Scientist: What is the target, and how does the starting design sit on it?

Colleague: The target is a bacterial GatB/YqeY domain-containing protein. A structure prediction model supplies the poses and the interface score behind every effect I report, so structures and outcomes alike are computed, not measured.

Target sequence: MSLKSQLQSDLTEAMKARDEVKVATLRLLKAATMKFEVSGKEKVEATDDDVLKILKKEVKQRQDSIEQFEAGNRHDLAEIERKQLAVLEGYLPTQMNADELKAIVQAIITGTGTKSPSDMGKVMGLAMKKVAGQADGSMVREMVQKALTAL

Starting binder sequence: DDSDREIRKAALELIEALEKAPNSPEAKKLKKALYKFLKSIGGGDDDDDDDDEVQDLIAQIFKVLDKVDHEKTLEGKEIRRKIEKLIVLLI

A model of the two together, with the target as the first chain:
Amino acid sequence: MSLKSQLQSDLTEAMKARDEVKVATLRLLKAATMKFEVSGKEKVEATDDDVLKILKKEVKQRQDSIEQFEAGNRHDLAEIERKQLAVLEGYLPTQMNADELKAIVQAIITGTGTKSPSDMGKVMGLAMKKVAGQADGSMVREMVQKALTAL
Amino acid sequence: DDSDREIRKAALELIEALEKAPNSPEAKKLKKALYKFLKSIGGGDDDDDDDDEVQDLIAQIFKVLDKVDHEKTLEGKEIRRKIEKLIVLLI
Repeated sequence: MSLKSQLQSDLTEAMKARDEVKVATLRLLKAATMKFEVSGKEKVEATDDDVLKILKKEVKQRQDSIEQFEAGNRHDLAEIERKQLAVLEGYLPTQMNADELKAIVQAIITGTGTKSPSDMGKVMGLAMKKVAGQADGSMVREMVQKALTAL
Repeated sequence: DDSDREIRKAALELIEALEKAPNSPEAKKLKKALYKFLKSIGGGDDDDDDDDEVQDLIAQIFKVLDKVDHEKTLEGKEIRRKIEKLIVLLI
């Protein structure tokens, strides 16, 4: 089953469940996919890779909106964006959670005997290899920094 | 009927937001499409025009989205929210 078909099936199930946030979020993702399919010279069928790229763009757009709404003291709008972001993140390839990342970072620090923030680059390099793309580089950096300063 | 009321409300809110923002060519075209769309759902039994008006409205929506996404301003994000509210009701 294609990702596009899975999203349509999930939209139908969200409608049956009256999950208003998920329905709204999946309809917006459907609209973005439709836009992509008709944006070129000829109409195309979005592949799983196309849908994933659209999904990642929508995730980034929600993150940017949250940042702007918080800066403008529009916490009501930021909360709406956060709820929709959580739905979109559920469709990304499995991402490492904070606990898993913390465990990896601690294991690296322990295994290397690292005790100094000056070893940030060494720990970062090993951590990035270990997560194998299942965590964003800025997320890994934040976790490494926290772990080194907590010593 | 309740759906039409919500769609009209969302469209009017978007028009209001576009009027508060600088009037770009894209915003002007979207406002025109919104008024034309509102007329089509409020007036008659002319079903053929509804499909054409929705497609034109969606096309104009995406032109405005492209513009406000590049600007990355609070006002642009507020406009994006109102556009998305309307999209959810239309799709």

Colleague: The binder, a 91-residue minibinder, leans mostly on its fourth helix, with help from the end of helix 3 and the loops beside them. Its Leu74 and Lys77 touch the target's Phe69, while Glu84, Ile87 and Val88 rest against the target's Leu28. Charge matters too: binder Arg81 pairs with target Glu81, binder Glu84 with target Arg62, and binder Glu78 with target Arg74. Binder Phe62 and Ile91 cover target Ala31.

Scientist: The first candidate carries L74F, K77V and E84V, all on helix 4. How does it compare with the start?

Colleague: The modelled interface deteriorates sharply, so the start remains the running best. The whole pose shifts. Phe74 leaves target Phe69 for Leu77, Val77 keeps only Phe69 of the four residues Lys77 touched, and Val84 still meets Leu28 but cannot pair with Arg62. Lost charge pairing probably contributes, though the three mutations can't be separated.

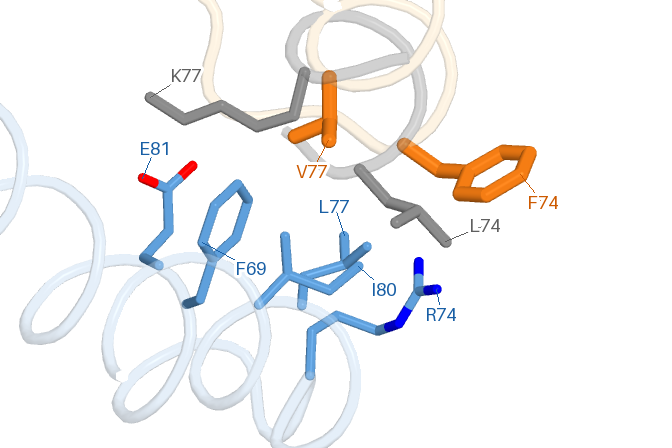
L74F and K77V near target Phe69, Arg74, Leu77, Ile80 and Glu81, with the old side chains gray, the new ones orange, the target's residues blue, and the old binder laid onto the new pose. Throughout, dashed lines are the polar contacts of just the one model drawn; the text goes by what most predictions agree on, which may be fewer bonds.

Scientist: Next, D66R on helix 3, E84S on helix 4 and I91F in the final loop?

Colleague: This one is strongly disfavored by the calculation, and the start stands. Before the change, Asp66 lies near target Lys35, Glu84 pairs with Arg62 and Ile91 covers Ala31. Afterwards the model is unsure where the binder sits, so new contacts can't be read. Arg66 would put positive charge near Lys35, which may be part of the trouble.

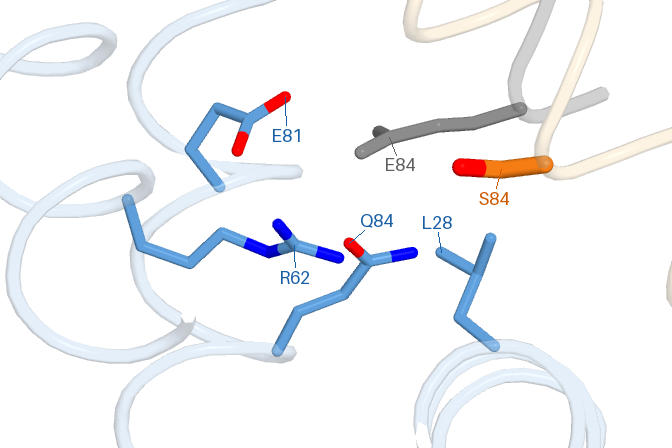
E84S, with target Leu28, Arg62, Glu81 and Gln84.

Scientist: What about T73Q in the loop before helix 4, with E78Q and E84H on the helix?

Colleague: Computed binding goes down, though less steeply than in the first two, and nothing is carried forward. Gln73 makes the same faint contact with target Gln68 as Thr73. Gln78 loses the salt bridge to Arg74, and His84 keeps Leu28 but gives up the one to Arg62. Losing two acidic partners for target arginines is a plausible reason.

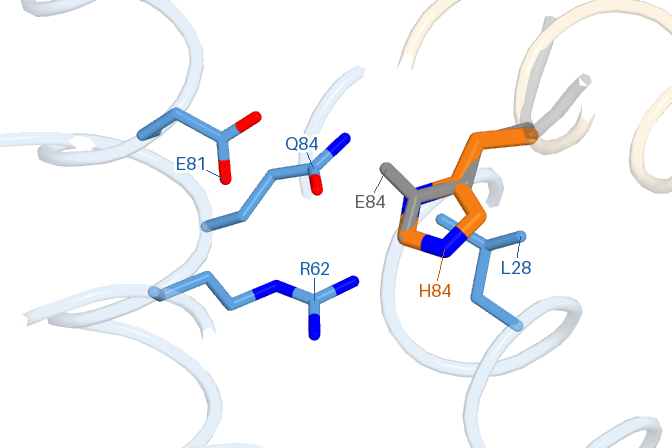
E84H, with target Leu28, Arg62, Glu81 and Gln84.

Scientist: Now I87L and V88Q at the end of helix 4, plus I91V in the loop after it?

Colleague: The modelled interface improves, and all three mutations join the running best. Leu87 touches Ala31 as well as Leu28. Gln88 still lies against Ala24 and Leu28, though its backbone hydrogen bond to Arg27 is gone. Val91 keeps Ala31 and adds Arg27. The apolar contacts broaden a little, which fits the gain, but no single mutation can claim it.

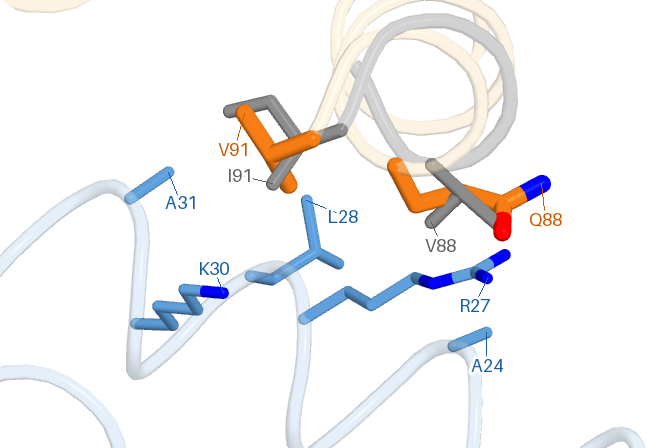
V88Q and I91V, with target Ala24, Arg27, Leu28, Lys30 and Ala31.

Scientist: From there, L74M, K77E and L87F, all on helix 4?

Colleague: It is computed to be very unfavorable, so the running best is unchanged. Leu74 had covered Phe69, Lys77 had reached Gln61, Asp64, Ser65, Gln68 and Phe69, and Leu87 had touched Leu28 and Ala31. No trustworthy placement replaces them. Glu77 would bring negative charge toward Asp64, a likely handicap.

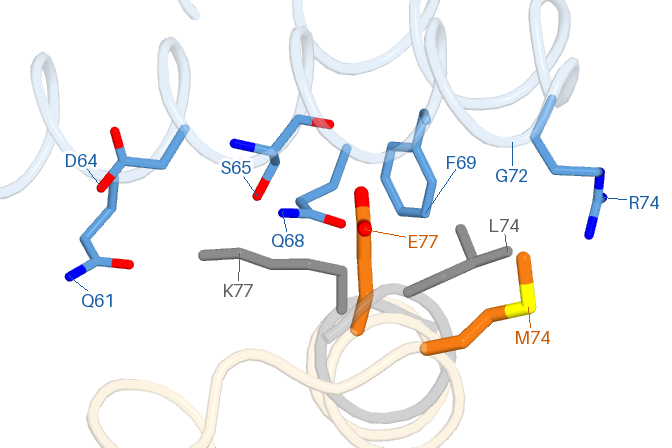
K77E and L74M laid onto the earlier design's pose, with target Gln61, Asp64, Ser65, Gln68, Phe69, Gly72 and Arg74.

Scientist: Then L12Q on helix 1, L65I on helix 3 and E78L on helix 4?

Colleague: This candidate is favored by the calculation, and its three mutations are carried forward. Residues 12 and 65 make no lasting contact with the target before or after. Glu78 gives up its salt bridge with Arg74, and Leu78 instead covers Phe69, a sensible apolar match. Leu74 also gains a backbone hydrogen bond to Gln68. Position 78 shows the clearest contact change, but the trio was never split.

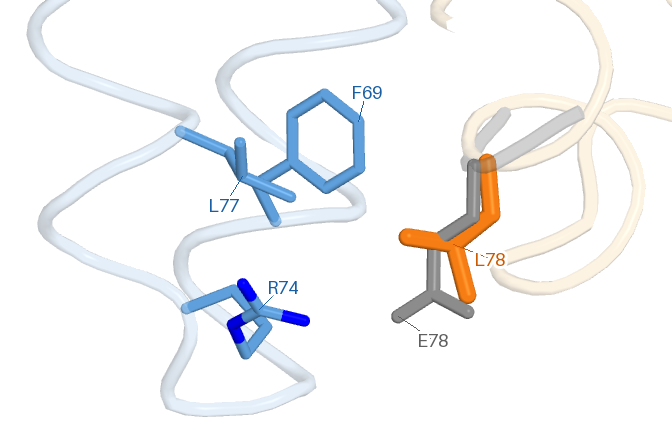
E78L, with target Phe69, Arg74 and Leu77.

Scientist: Does K77R with L78T and L87F, again on helix 4, change things?

Colleague: It is predicted to impair binding badly, and the running best holds. Arg77 isn't obviously at fault: it keeps most of the lysine's contacts and adds a salt bridge to Asp64. Thr78, however, makes only slight contact with Phe69, and Phe87 keeps Ala31 but loses Leu28. Weaker apolar cover at 78 and 87 is the likelier explanation.

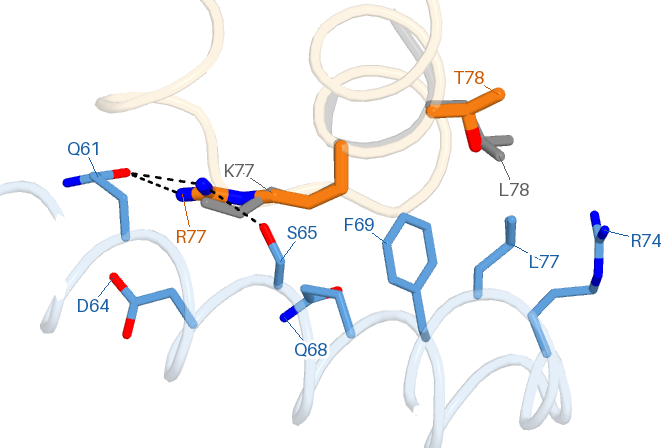
K77R and L78T, with target Gln61, Asp64, Ser65, Gln68, Phe69, Arg74 and Leu77.

Scientist: And R81H, E84D and V91R?

Colleague: Computed binding goes down by a wide margin, so none of them is kept. Arg81 had paired with target Glu81, hydrogen-bonded to Gln84 and touched Phe69; His81 touches Leu77 and Ile80 instead. Asp84 retains both Leu28 and the Arg62 salt bridge. Arg91 replaces an apolar contact with Ala31 by a positive charge beside Arg27. The lost pairing at 81 and the crowded charge at 91 probably both hurt.

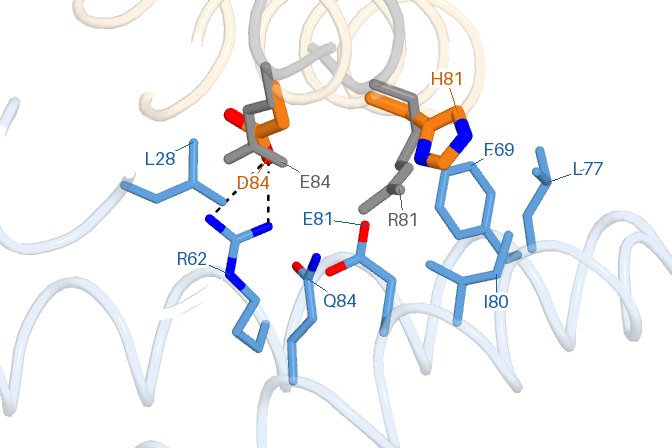
R81H and E84D, with target Leu28, Arg62, Phe69, Leu77, Ile80, Glu81 and Gln84.

Scientist: The next candidate has L74A, L78E and V91Y.

Colleague: The calculation disfavors it heavily, and the running best stays put. Leu74 and Leu78 both cover Phe69, and Val91 lies against Lys30 and Ala31. The altered binder has no reliable predicted position. Ala74 is smaller and Glu78 is charged, so poorer cover of Phe69 is a reasonable guess, but the contacts can't confirm it.

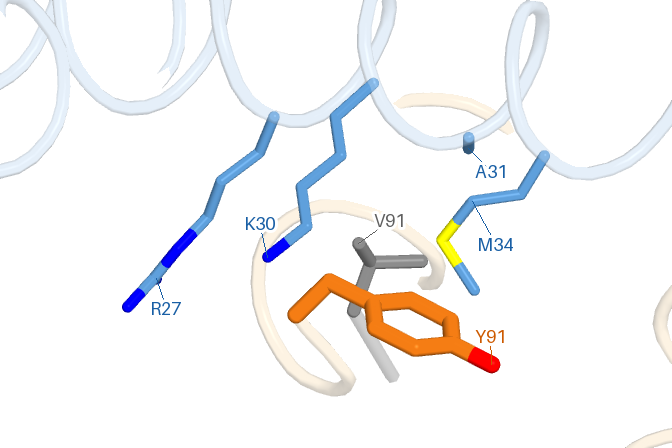
V91Y laid onto the earlier design's pose, with target Arg27, Lys30, Ala31 and Met34.

Scientist: What do K72I in the loop, R81K and E84T do together?

Colleague: The modelled interface suffers a large loss, so all three are dropped. Lys72 had a salt bridge with Asp64, Arg81 one with Glu81, and Glu84 one with Arg62. Here too the model can't place the binder confidently. Ile72 and Thr84 carry no charge, so two of those pairings become impossible, which may matter.

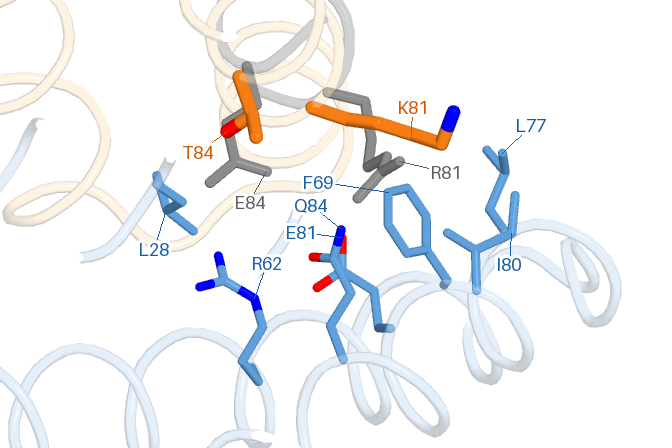
R81K and E84T, with target Leu28, Arg62, Phe69, Leu77, Ile80, Glu81 and Gln84.

Scientist: How about K72A with E84D and V91T?

Colleague: Predicted binding is greatly impaired, and the running best is kept. Ala72 preserves the backbone hydrogen bond to Gln68 but not the salt bridge to Asp64. Asp84 holds on to Leu28 and Arg62. Thr91 has only weak contact with Arg27 and Ala31, where Val91 covered Lys30 and Ala31. The lost charge at 72 and the more polar residue at 91 are the likelier causes.

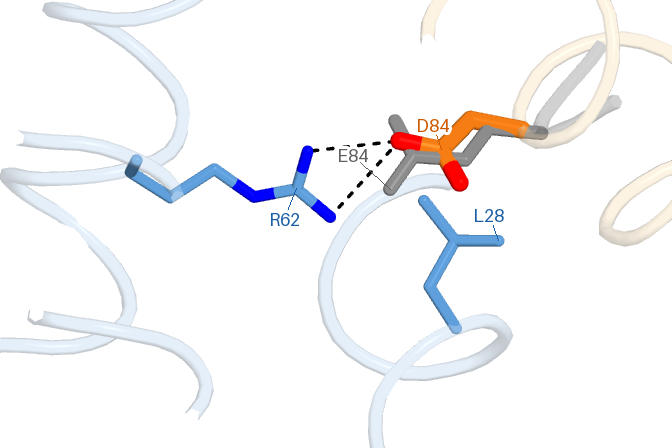
E84D, with target Leu28 and Arg62.

Scientist: F62M on helix 3, with L74D and K77R on helix 4?

Colleague: This is computed to be far less favorable than the running best, which doesn't change. The pose moves. Met62 still touches Ala31, Ala32 and Lys35, as Phe62 did. Asp74 forms a salt bridge with target Arg74 but abandons Phe69, and Arg77 keeps Phe69 while losing Gln61 and Asp64. A charged residue in place of an apolar one at 74 plausibly costs more than its new pairing returns.

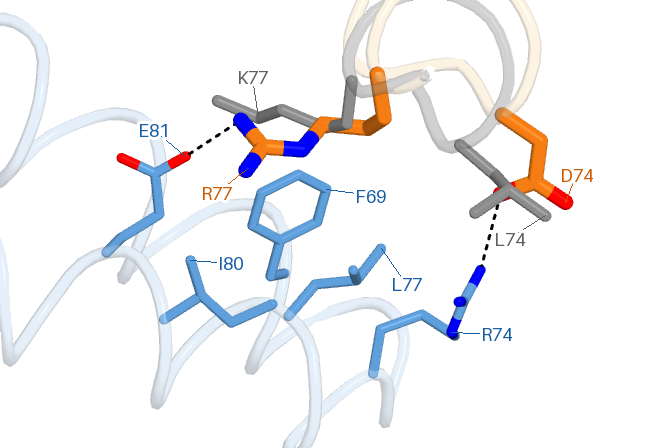
K77R and L74D, with target Phe69, Arg74, Leu77, Ile80 and Glu81, and the old binder laid onto the new pose.

Scientist: And F62H, R81K and L87E?

Colleague: The calculation again shows a steep drop, and nothing carries over. His62 retains only a light touch on Lys35. Lys81 keeps the salt bridge to Glu81 and the hydrogen bond to Gln84, but not Phe69. Glu87 pairs with Lys35 and gives up Leu28 and Ala31. Polar side chains replacing apolar ones at 62 and 87 are the probable weakness.

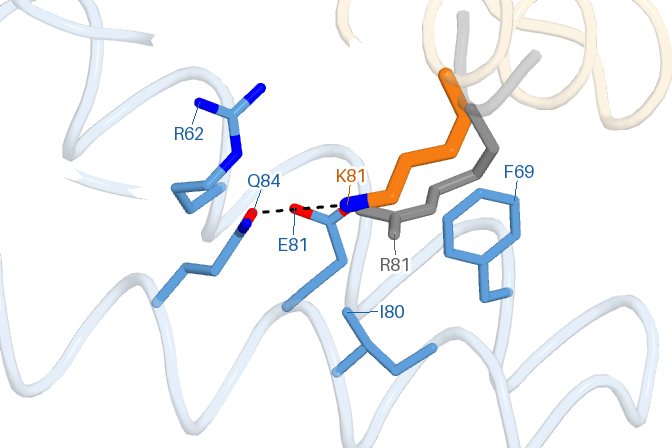
R81K, with target Arg62, Phe69, Ile80, Glu81 and Gln84.

Scientist: Next come D45S in a loop, and E84D and K85N on helix 4.

Colleague: Binding is predicted to improve, and this set becomes part of the running best. Residues 45 and 85 have no lasting target contact in either version. Asp84 keeps Leu28 and the Arg62 salt bridge, and no longer sits close to the target's Glu58 and Glu81, as Glu84 did. Less repulsion between like charges would fit, but E84D was not tried alone.

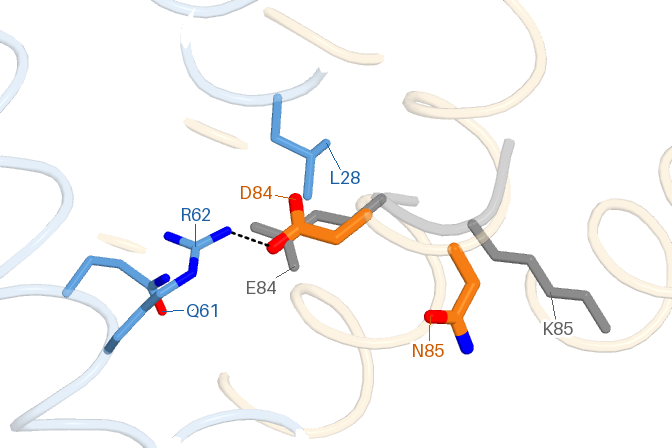
E84D and K85N, with target Leu28, Gln61 and Arg62.

Scientist: Then F62D, K77D and R81I?

Colleague: The modelled interface collapses relative to the running best, so the mutations are discarded. Phe62 had lain against Lys35, Lys77 had spanned Gln61 to Phe69, and Arg81 had paired with Glu81. The model offers no dependable pose to compare. Asp77 would face Asp64 with like charge, and Ile81 cannot pair with Glu81, so electrostatics are a fair suspicion.

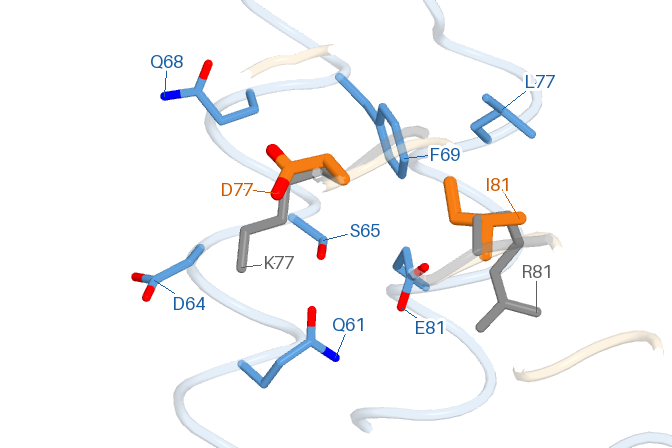
R81I and K77D laid onto the earlier design's pose, with target Gln61, Asp64, Ser65, Gln68, Phe69, Leu77 and Glu81.

Scientist: What about L74M, R81M and D84V, three apolar side chains on helix 4?

Colleague: Binding is predicted to be much poorer, and the running best survives. Met74 still covers Phe69 but loses the backbone hydrogen bond to Gln68. Met81 touches Phe69, Leu77, Ile80 and Glu81, yet has no charge to pair with Glu81. Val84 keeps Leu28 and loses Arg62. Apolar contact apparently doesn't make up for two missing salt bridges.

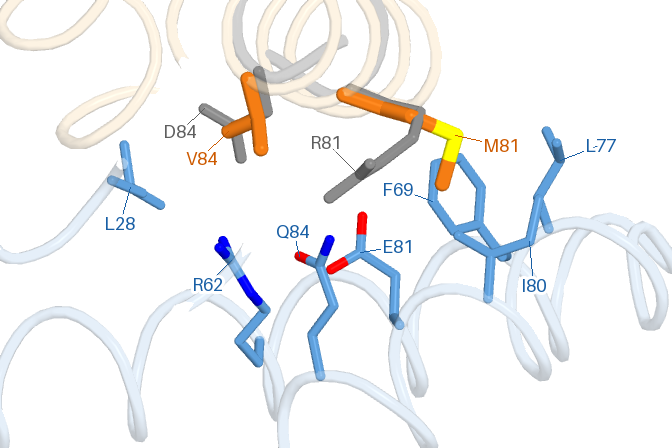
R81M and D84V, with target Leu28, Arg62, Phe69, Leu77, Ile80, Glu81 and Gln84.

Scientist: L74I, R80D and R81I?

Colleague: It is very unfavorable by the calculation, and no mutation is retained. Arg80 had a salt bridge with Glu58 and Arg81 one with Glu81. Once more the predicted placement is too uncertain to read. Asp80 would set negative charge against Glu58, a plausible part of the problem.

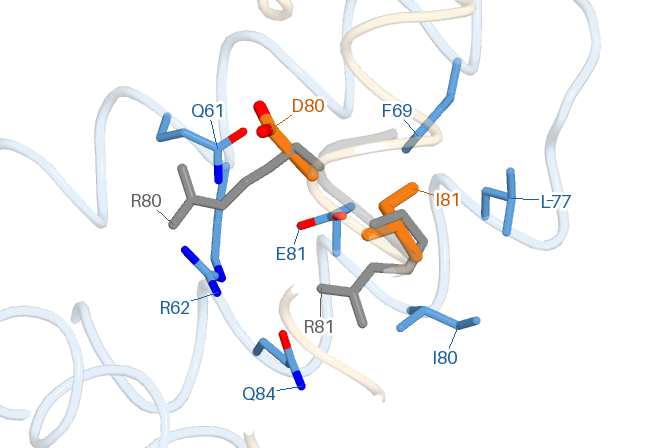
R81I and R80D laid onto the earlier design's pose, with target Gln61, Arg62, Phe69, Leu77, Ile80, Glu81 and Gln84.

Scientist: And F62Y and D69S on helix 3, with D84E on helix 4?

Colleague: The interface is computed to be less favorable, a moderate setback, and the running best stays. Tyr62 keeps Lys35 and its side chain hydrogen-bonds to the backbone of Ala31. Ser69 has the same faint contact with Gln61 as Asp69. Glu84 retains Leu28 and Arg62 but again lies near Glu58 and Glu81. That like charge may explain the drop, since the new hydrogen bond evidently doesn't offset it.

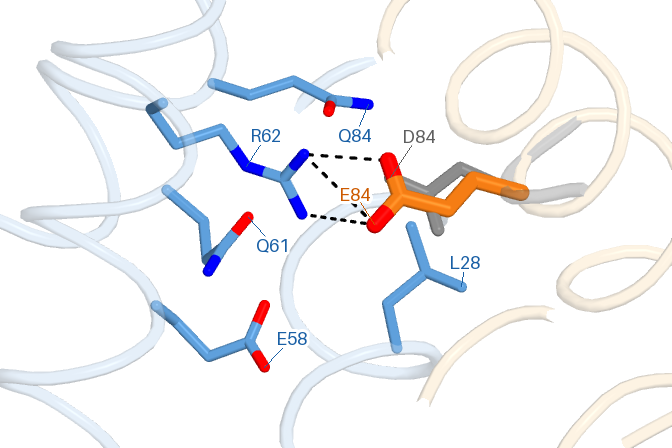
D84E, with target Leu28, Glu58, Gln61, Arg62 and Gln84.

Scientist: So which design ends up on top?

Colleague: The one carrying I87L, V88Q, I91V, L12Q, L65I, E78L, D45S, E84D and K85N. It is predicted to be far better than the start, though whether it really binds is unknown.

Final binder sequence: DDSDREIRKAAQELIEALEKAPNSPEAKKLKKALYKFLKSIGGGSDDDDDDDEVQDLIAQIFKVIDKVDHEKTLEGKLIRRKIDNLLQLLV

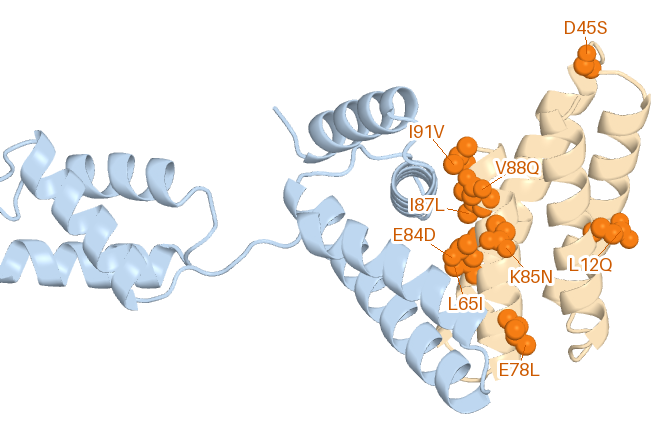
The whole final complex, with the target pale blue, the binder pale orange, and the side chains that differ from the start shown as orange spheres.

Scientist: What does this target want from a binder, then?

Colleague: The predictions favor a fourth helix that alternates apolar cover with well-placed charge. Around target Phe69, they favor leucine at binder positions 74 and 78; every replacement of Leu74 came in a losing set, even the apolar ones. Near Leu28 and Ala31, they favor leucine at 87 and valine at 91, while phenylalanine or glutamate at 87, and arginine, tyrosine or threonine at 91, all sit in losing candidates. Phe62 also outlasts each substitute tried.

For charge, the predictions favor lysine at 72 and 77 near Asp64, arginine at 80 and 81 for Glu58 and Glu81, and a short acid at 84 for Arg62. Even lysine at 81 and arginine at 77 appear only in losing sets, so charge alone may not be enough. Aspartate at 84 also appears in two losing sets, so its advantage over glutamate is tentative.

What the predictions advise against is acid facing Asp64 or Glu58, extra positive charge near Arg27 or Lys35, and uncharged residues where a salt bridge is available. Position 78 is the exception, since leucine there replaces a salt bridge in a winning set. Mutations were always tested in threes, so these are patterns across candidates, not proven single effects.